# Varying a nanobody against an Ecp2 domain protein

The target is an Ecp2 effector domain-containing protein from the fungal group Hypocreomycetidae.

Target sequence: MQLSSFTTTLALAATALASPACNKPNPNPNPSPSPNGVSGKDTNGSIFMFGDLGNCRSAFRDHGACGLSTYFKDIDPDKLSLVALPSGIFDPHGQAQNNKLCGKVITMTYNGVSKQAVVADENKSSEQSIDMCLDMWEAFGGRDGDGTLLKGIEWSIAA

Starting nanobody: QVQLVESGGGLVQAGGSLRLSCAVSGRTFSLIVLGWFRQAPGKEREFVAGILTDSGFTYVADSAKGRFTISRDNAKNSVYLQMDSLKPEDTALYYCAADSKKRYIGGKGPEGVNYWGQGTQVTVSS

Folding the sequences together gives this model.
């Protein structure tokens, strides 16, 4: 089986410099994550859809890579916001609905504000950002209509 | 380099239909959204419809809901706008649009879009 589309980027250890500004590995970043989970920092945040929170949530729930509406019916998406993870974070954990991050809660912190969301989708954009709906975007200080990236998000997903 | 070439515009009576086509070529593998904007005389360019290249999810401006449908043919590298129940207010120059950085191109003017076609004119007569 030859999956050349697996040109895994070099993500590195969540290392922000994974891509390495240099080829040297980063020091242990050591956010305070769960022992069996994944975490990272210096991650960009983006808005998927201005204005239309309901349509944005429907896109993630019904059309997202995780297939939440089909494969994760126990999750109440109205309770938490939904996000798409950048491919560099998402792809190492499996494909589509079989990705081990699907349906899990991500805790995101930006400028001292912490909020939770459910992993619903994969963001394949070249900017490799966590893609949000308007509710999460505004909670982190984003404005409707302004797509300027949020830079420096810390995040963790428990096992 | 991405090139977008629109076709299918023309003159149509109110209540009629047109189908616009956009041929997409060049380095298309990086595109994550394709869509349509329009610009009426004296107005700013406004979003009409978009489609995500990975999932096929579509979204349409409120003024076009129920009347316009965006679709894509991957084999032909083309995106289409089916316009039904046309009104004189739909008269505009229609532009194909594409982007590689943002999945959503609605709600903002042209500064948020990487690639544009040259446009095709749609004129709806009373």

The site on the target takes in I47 to D52, helical residues from N55 to H63, strand and loop residues from D121 to D131, and a loop from G145 to L149. Numbering runs sequentially along each chain rather than by an antibody scheme.

All structures and effects on binding are computed predictions, not measurements. Each variant is made from the best design so far and compared with it, beginning with the starting nanobody, which has no reliable modelled pose.

## The CDR3 and CDR2 loops

How should the variant with R to G at position 103 rank against the start in predicted binding? Below it. Neither design is placed reliably, so contacts cannot explain the drop. Glycine removes a positive charge from CDR3 and loosens its backbone, and either could matter.

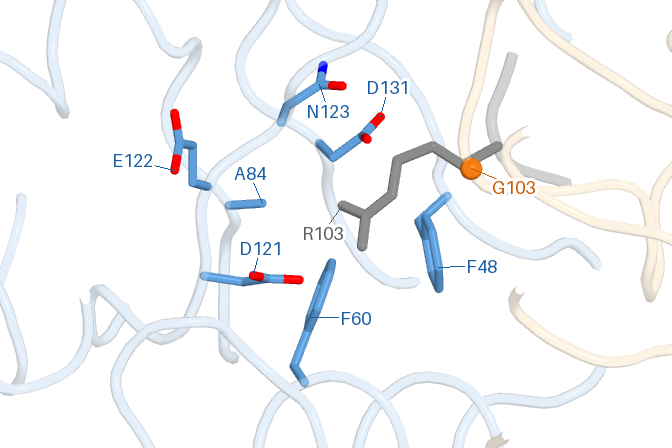
R to G at position 103 near target F48, D121 and D131, with the old side chain gray, the new residue orange and target residues blue. Only one of the repeated predictions is pictured each time, with dashes for its possible hydrogen bonds; the discussion ignores those that don't recur across predictions.

Do F to Y at position 57 and K to H at position 101 favor binding or disfavor it? The prediction disfavors them. The pair adds a hydroxyl in CDR2 and replaces a CDR3 charge with a mostly neutral ring. The pose remains uncertain, so neither change can be singled out.

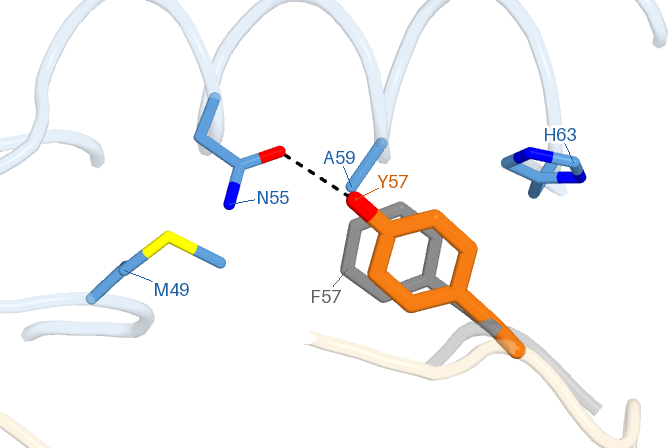
F to Y at position 57, with target M49, N55, A59 and H63.

Is binding better after K to R at position 102? Yes, it is predicted to be far better, and this variant becomes the best design so far. A definite pose emerges, with R102 in CDR3 lying against target E127 and hydrogen bonding to the backbone of target G147. Since the charge is unchanged, the gain probably comes from arginine's longer reach and broader array of hydrogen bond donors.

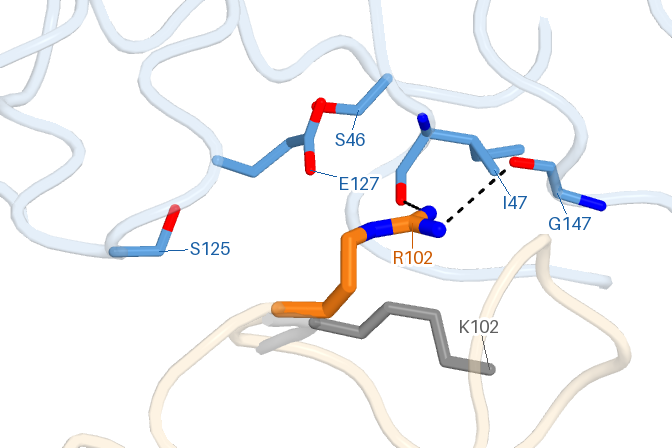
K to R at position 102, with target S125, E127 and G147.

Would G to I at position 107 leave the nanobody binding any differently? Yes, far more weakly, by prediction. G107 in CDR3 only grazes target F50, and with isoleucine the pose becomes uncertain. The loop may need glycine's small size or backbone freedom here.

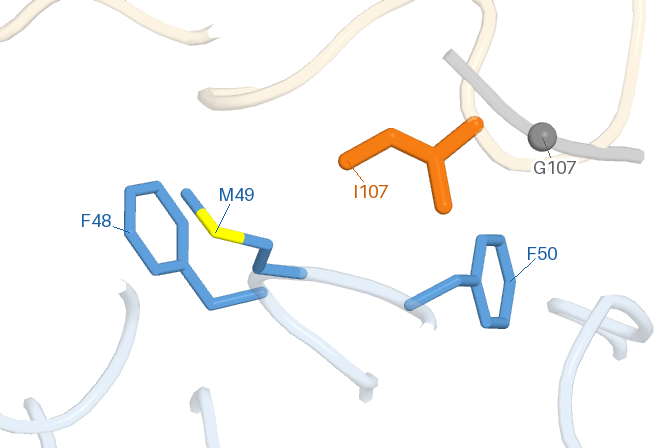
G to I at position 107, overlaid on the earlier pose near target F48, M49 and F50.

Does binding survive S to T at position 55 and K to S at position 101 intact? No, it is predicted to weaken greatly. Binder residue 55, in CDR2, skims target H63 either way. S101 keeps the backbone hydrogen bonds that K101 makes to target S125 and E127, and also rests against E127. These contacts do not explain the loss.

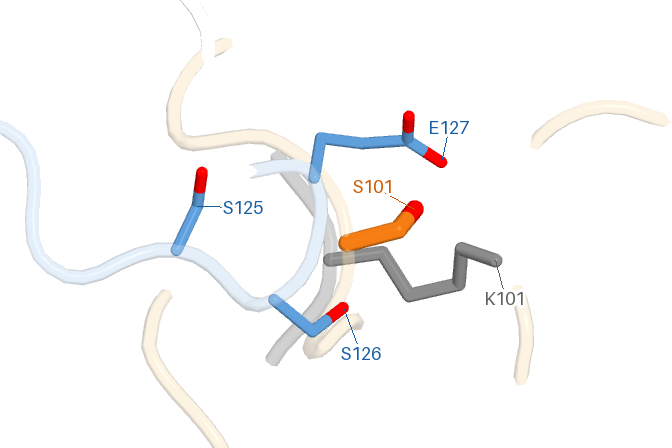
K to S at position 101, with target S125, S126 and E127.

## Along CDR3

Where does the variant with R to N at position 103 and G to S at position 109 rank? Far below the best design so far in predicted binding. R103 lies against target F48 and forms salt bridges with target D121 and D131, whereas G109 has no lasting contact. The variant has no dependable pose. Short, neutral asparagine cannot replace those bridges, a likely cause, though serine may also disturb the loop.

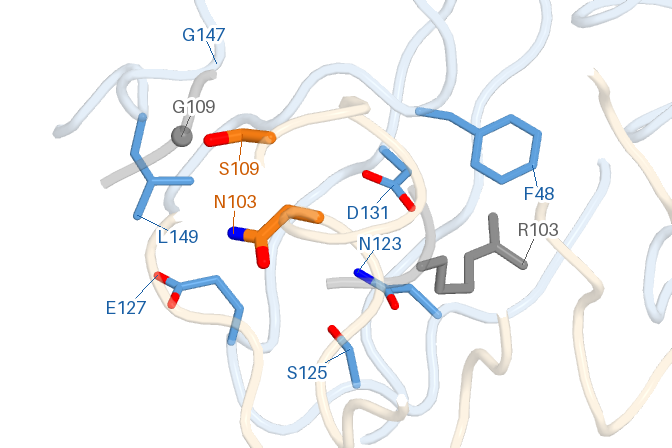
R to N at position 103 and G to S at position 109, overlaid on the earlier pose near target F48, N123 and D131.

Do K to S at position 101 and K to F at position 108 help binding or hinder it? They are predicted to hinder it severely. Beforehand, both lysines bond through their backbones, K101 to target S125 and E127 and K108 to target G147. Afterward, the nanobody cannot be placed with confidence. Other residues could in principle make such bonds, so the cause is unclear.

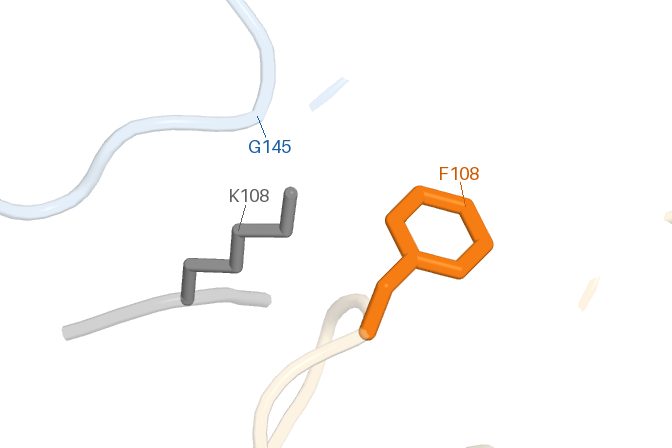
K to F at position 108, overlaid on the earlier pose near target G145.

Is binding better after K to S at position 101 and K to A at position 108? No, it is predicted to be about the same, so neither change is kept. S101 leans on target E127 in place of the earlier backbone bonds, and A108 loses the bond to target G147. Elsewhere, binder I32 meets target K124, while binder K65 loses its salt bridge to target D52. Only position 108 separates this variant from the previous one, suggesting that phenylalanine's bulk is the difficulty there.

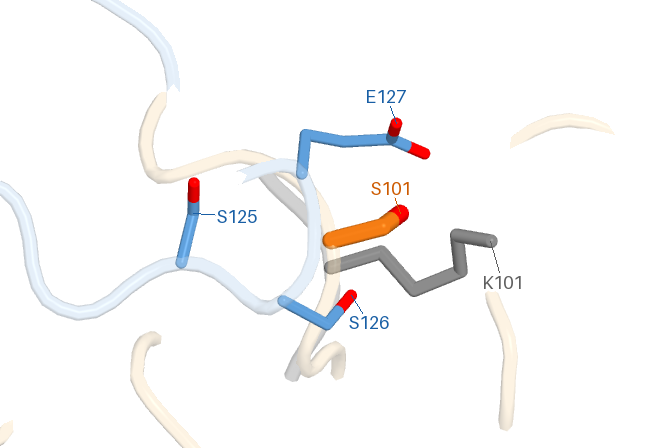
K to S at position 101, beside target S125, S126 and E127.

## Around the target's I47 to H63 stretch

Would S to N at position 55 and Y to R at position 104 make the nanobody bind differently? Yes, more strongly in the prediction, and both changes are carried forward. Where serine only brushes target H63, binder N55 hydrogen bonds to its backbone. Y104 in CDR3 covers target F48, M49 and F50, while R104 lies against target I47, F50 and G147 and bonds to the backbones of I47 and G147.

Binder Y59 also gains a hydrogen bond to target D52 and contact with target N55. Meanwhile, binder F57 leaves target F48, and binder S100 loses its bonds to target S126. Reaching the target's backbone may help, but the credit cannot be divided between the changes.

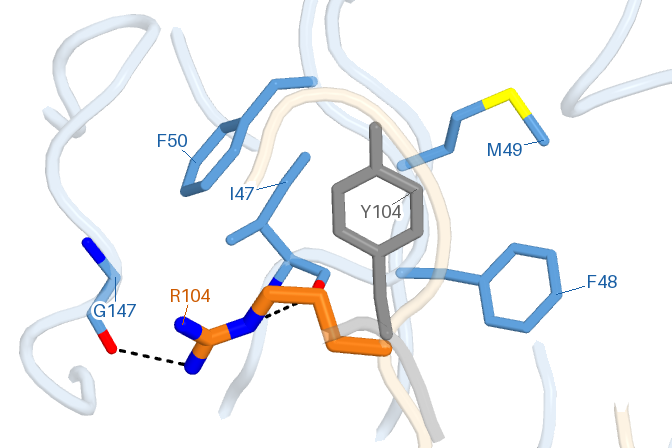
Y to R at position 104, with target I47, F48, M49, F50 and G147.

Does binding come through R to Q at position 103 and R to K at position 104 intact? No, predicted binding falls steeply. R103 touches target F48 and N123 and pairs with target D121, and R104 bonds to the target's backbone, but their replacements yield no trustworthy pose. Glutamine lacks the charge and lysine offers a less versatile bonding group, so both may contribute.

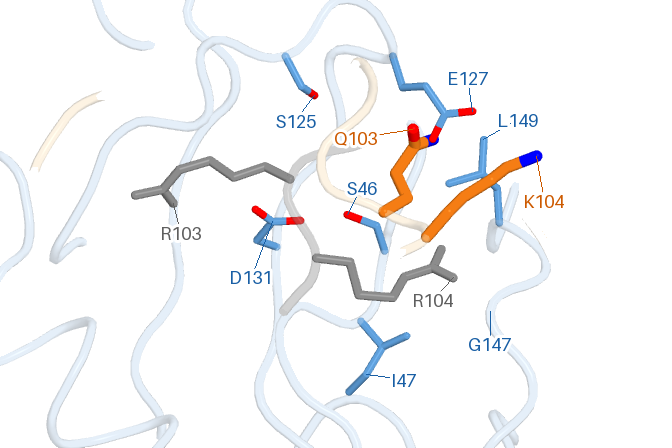
R to Q at position 103 and R to K at position 104, overlaid on the earlier pose near target I47, D131 and G147.

How should the variant with Y to L at position 59 and S to V at position 100 rank? In predicted binding it is above the best design so far, and takes its place. L59 in CDR2 gives up tyrosine's hydrogen bond to target D52 but still fits against target M49 and N55, where a nonpolar side chain plausibly suits the methionine. V100 in CDR3, like serine, hardly reaches target S126.

Binder R102 gains a bond to the backbone of target G147 and contact with target L149, as R104 loses its bonds to target I47 and G147. The benefit may thus be partly indirect, and could come from either change.

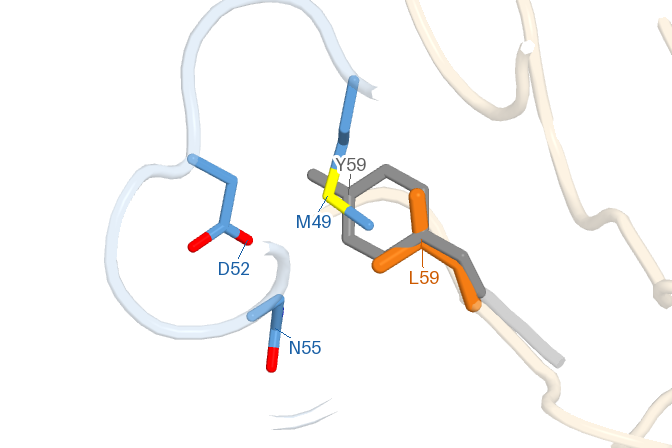
Y to L at position 59, with target M49, D52 and N55.

## Around the target's D121 to E127 stretch

Do R to G at position 102 and R to Y at position 103 favor binding or disfavor it? They strongly disfavor predicted binding. The arginines form salt bridges with target E127 and D121 respectively, and without them no clear pose is found. Removing both charges probably leaves this acidic patch poorly matched.

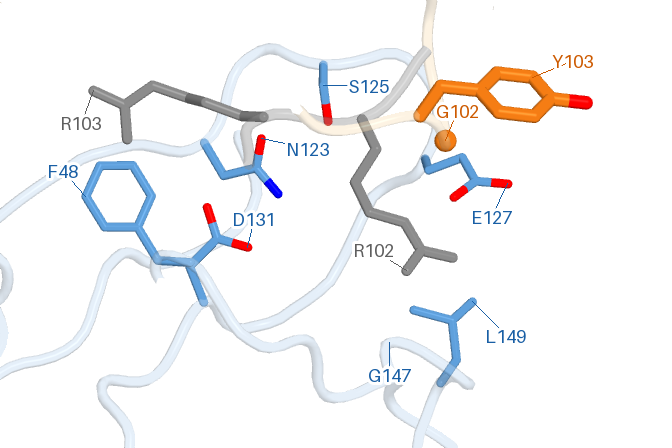
R to G at position 102 and R to Y at position 103, overlaid on the earlier pose near target F48, N123 and E127.

Is binding better after D to R at position 54 and K to N at position 101? No, it is expected to be much worse. D54 in CDR2 makes glancing contact with target E122, and K101 bonds through its backbone to target S125 and E127. Although arginine might seem a good partner for a nearby glutamate, the variant has no settled pose, and the contacts do not show which change is responsible.

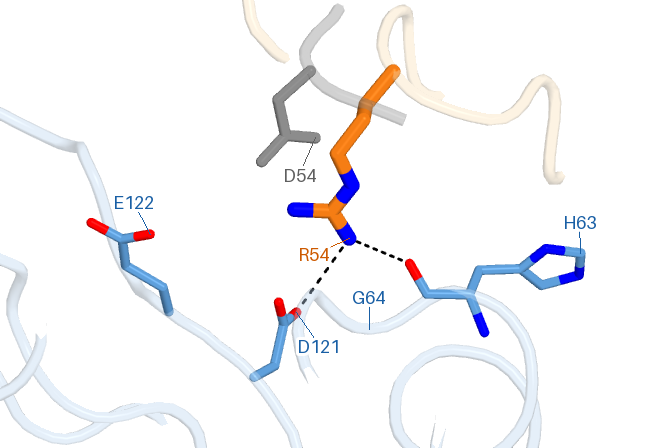
D to R at position 54, with target H63, D121 and E122.

## Target F48, M49 and the S125 loop

Would L to I at position 52 alter binding at all? Yes, it is predicted to weaken it. Both side chains sit against target F48 from CDR2, so the contacts alone give no reason. Isoleucine branches closer to the backbone and may fit the ring less comfortably.

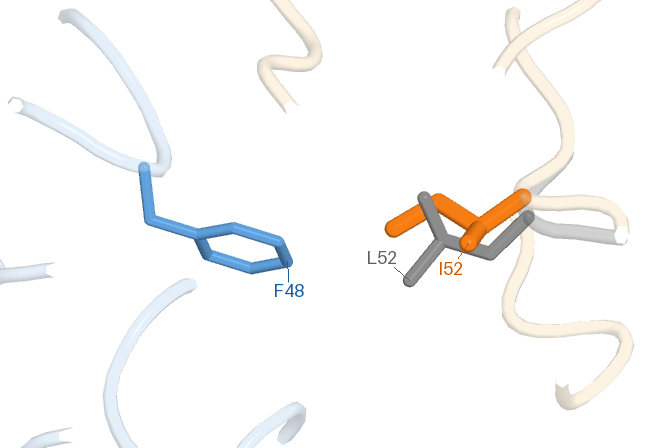
L to I at position 52, with target F48.

Does binding survive L to M at position 52 and R to Y at position 102 intact? No, modelled binding is far weaker. M52 keeps leucine's contact with target F48. Y102 touches target E127 but lacks arginine's salt bridge to it, the bond to target G147 and the contact with target L149. Binder R104 regains its own bond to G147. The losses at position 102 are the likelier cause, though methionine may add to the cost.

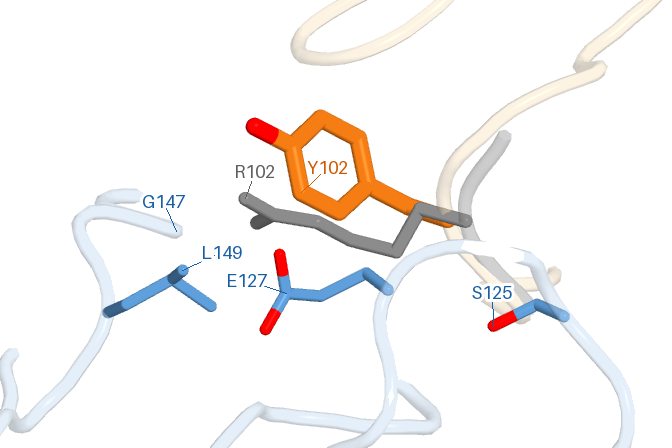
R to Y at position 102, with target E127, G147 and L149.

Where does the variant with I to R at position 32 and K to S at position 101 rank? Far below the best design so far in computed binding. I32 in CDR1 rests on target S125, which also bonds to the backbone of binder K101, and after the changes the pose is unresolved. Since S101 is tolerated in one earlier pairing, suspicion falls on the long, charged arginine.

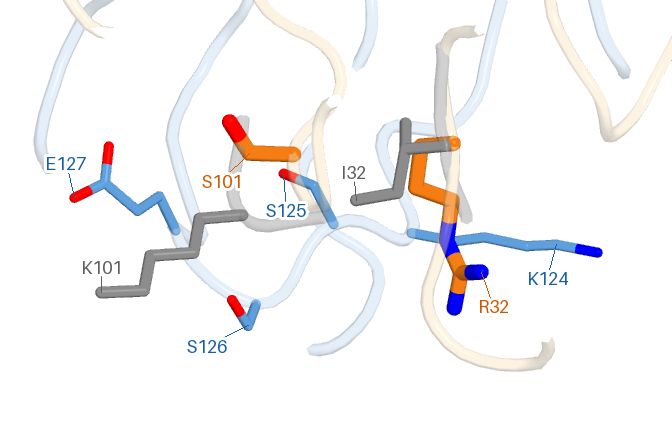
I to R at position 32 and K to S at position 101, overlaid on the earlier pose near target K124 to E127.

Do L to F at position 59 and K to H at position 101 work for binding or against it? Heavily against it, the prediction says. L59 contacts target M49 and N55, and K101 bonds to the target's S125 loop, but the variant cannot be reliably positioned. Earlier designs accommodate a ring at position 59, and histidine at 101 appears in another losing pair, so histidine is a plausible but unproven cause.

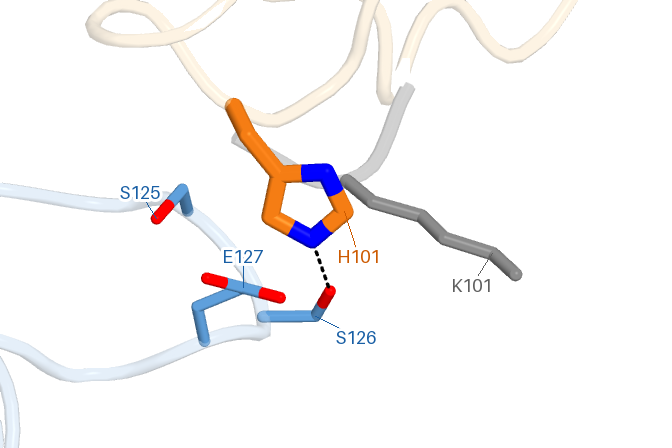
K to H at position 101, with target S125, S126 and E127.

Is binding better after R to L at position 104, or not? It is predicted to be far worse. R104 lies against target I47 and F50, whereas L104 settles on target F48 and M49 and forms a backbone hydrogen bond with F48. The pose shifts: binder K101 loses its bond to target E127, R102 leaves target L149, and I105 no longer presses on target F48. The new local fit seems to come at the expense of the rest of CDR3.

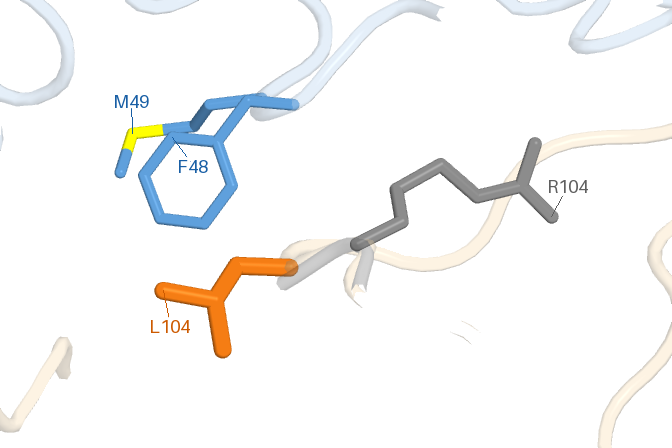
R to L at position 104 near target F48 and M49, with the old binder overlaid on the new pose.

## The whole interface

The best design overall carries S to N at position 55, Y to L at position 59, S to V at position 100, K to R at position 102 and Y to R at position 104. It has a confidently modelled interface and far better predicted binding than the start.

Final nanobody: QVQLVESGGGLVQAGGSLRLSCAVSGRTFSLIVLGWFRQAPGKEREFVAGILTDNGFTLVADSAKGRFTISRDNAKNSVYLQMDSLKPEDTALYYCAADVKRRRIGGKGPEGVNYWGQGTQVTVSS

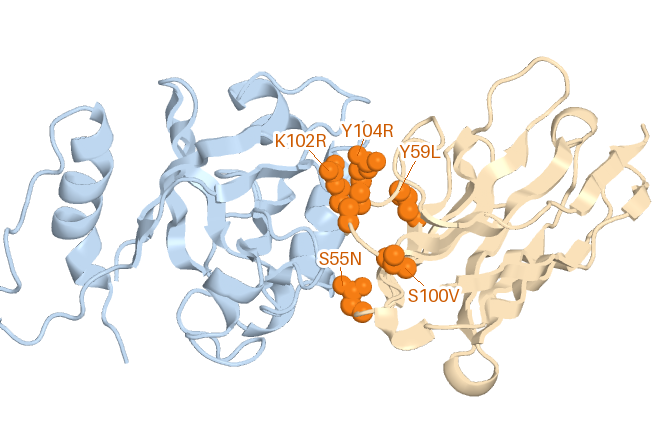
The final complex, with the target pale blue, the binder pale orange and side chains that differ from the start as orange spheres.

The predictions favor a run of arginines in CDR3. R102, the only improvement isolated by a single change, reaches target E127, G147 and L149. R103 pairs with target D121, and R104 lies along target I47 and F50. On either side, the backbones of binder K101 and I105 bond to the target's S125 loop and F48 respectively.

Around this core, the favored design puts nonpolar side chains against the target: L52 on target F48, F57 and L59 around target M49, and I32 on target S125. Binder N55 adds a polar link to the backbone of target H63. Framework D62 remains near the like-charged target D52, a possible repulsion that no variant tests.

The predictions argue against replacing any of these arginines, putting isoleucine at position 52, or adding hydrophobic bulk at 107 or 108. Arginine at 32 or 54 and histidine at 101 also look unpromising, although that evidence comes only from paired changes.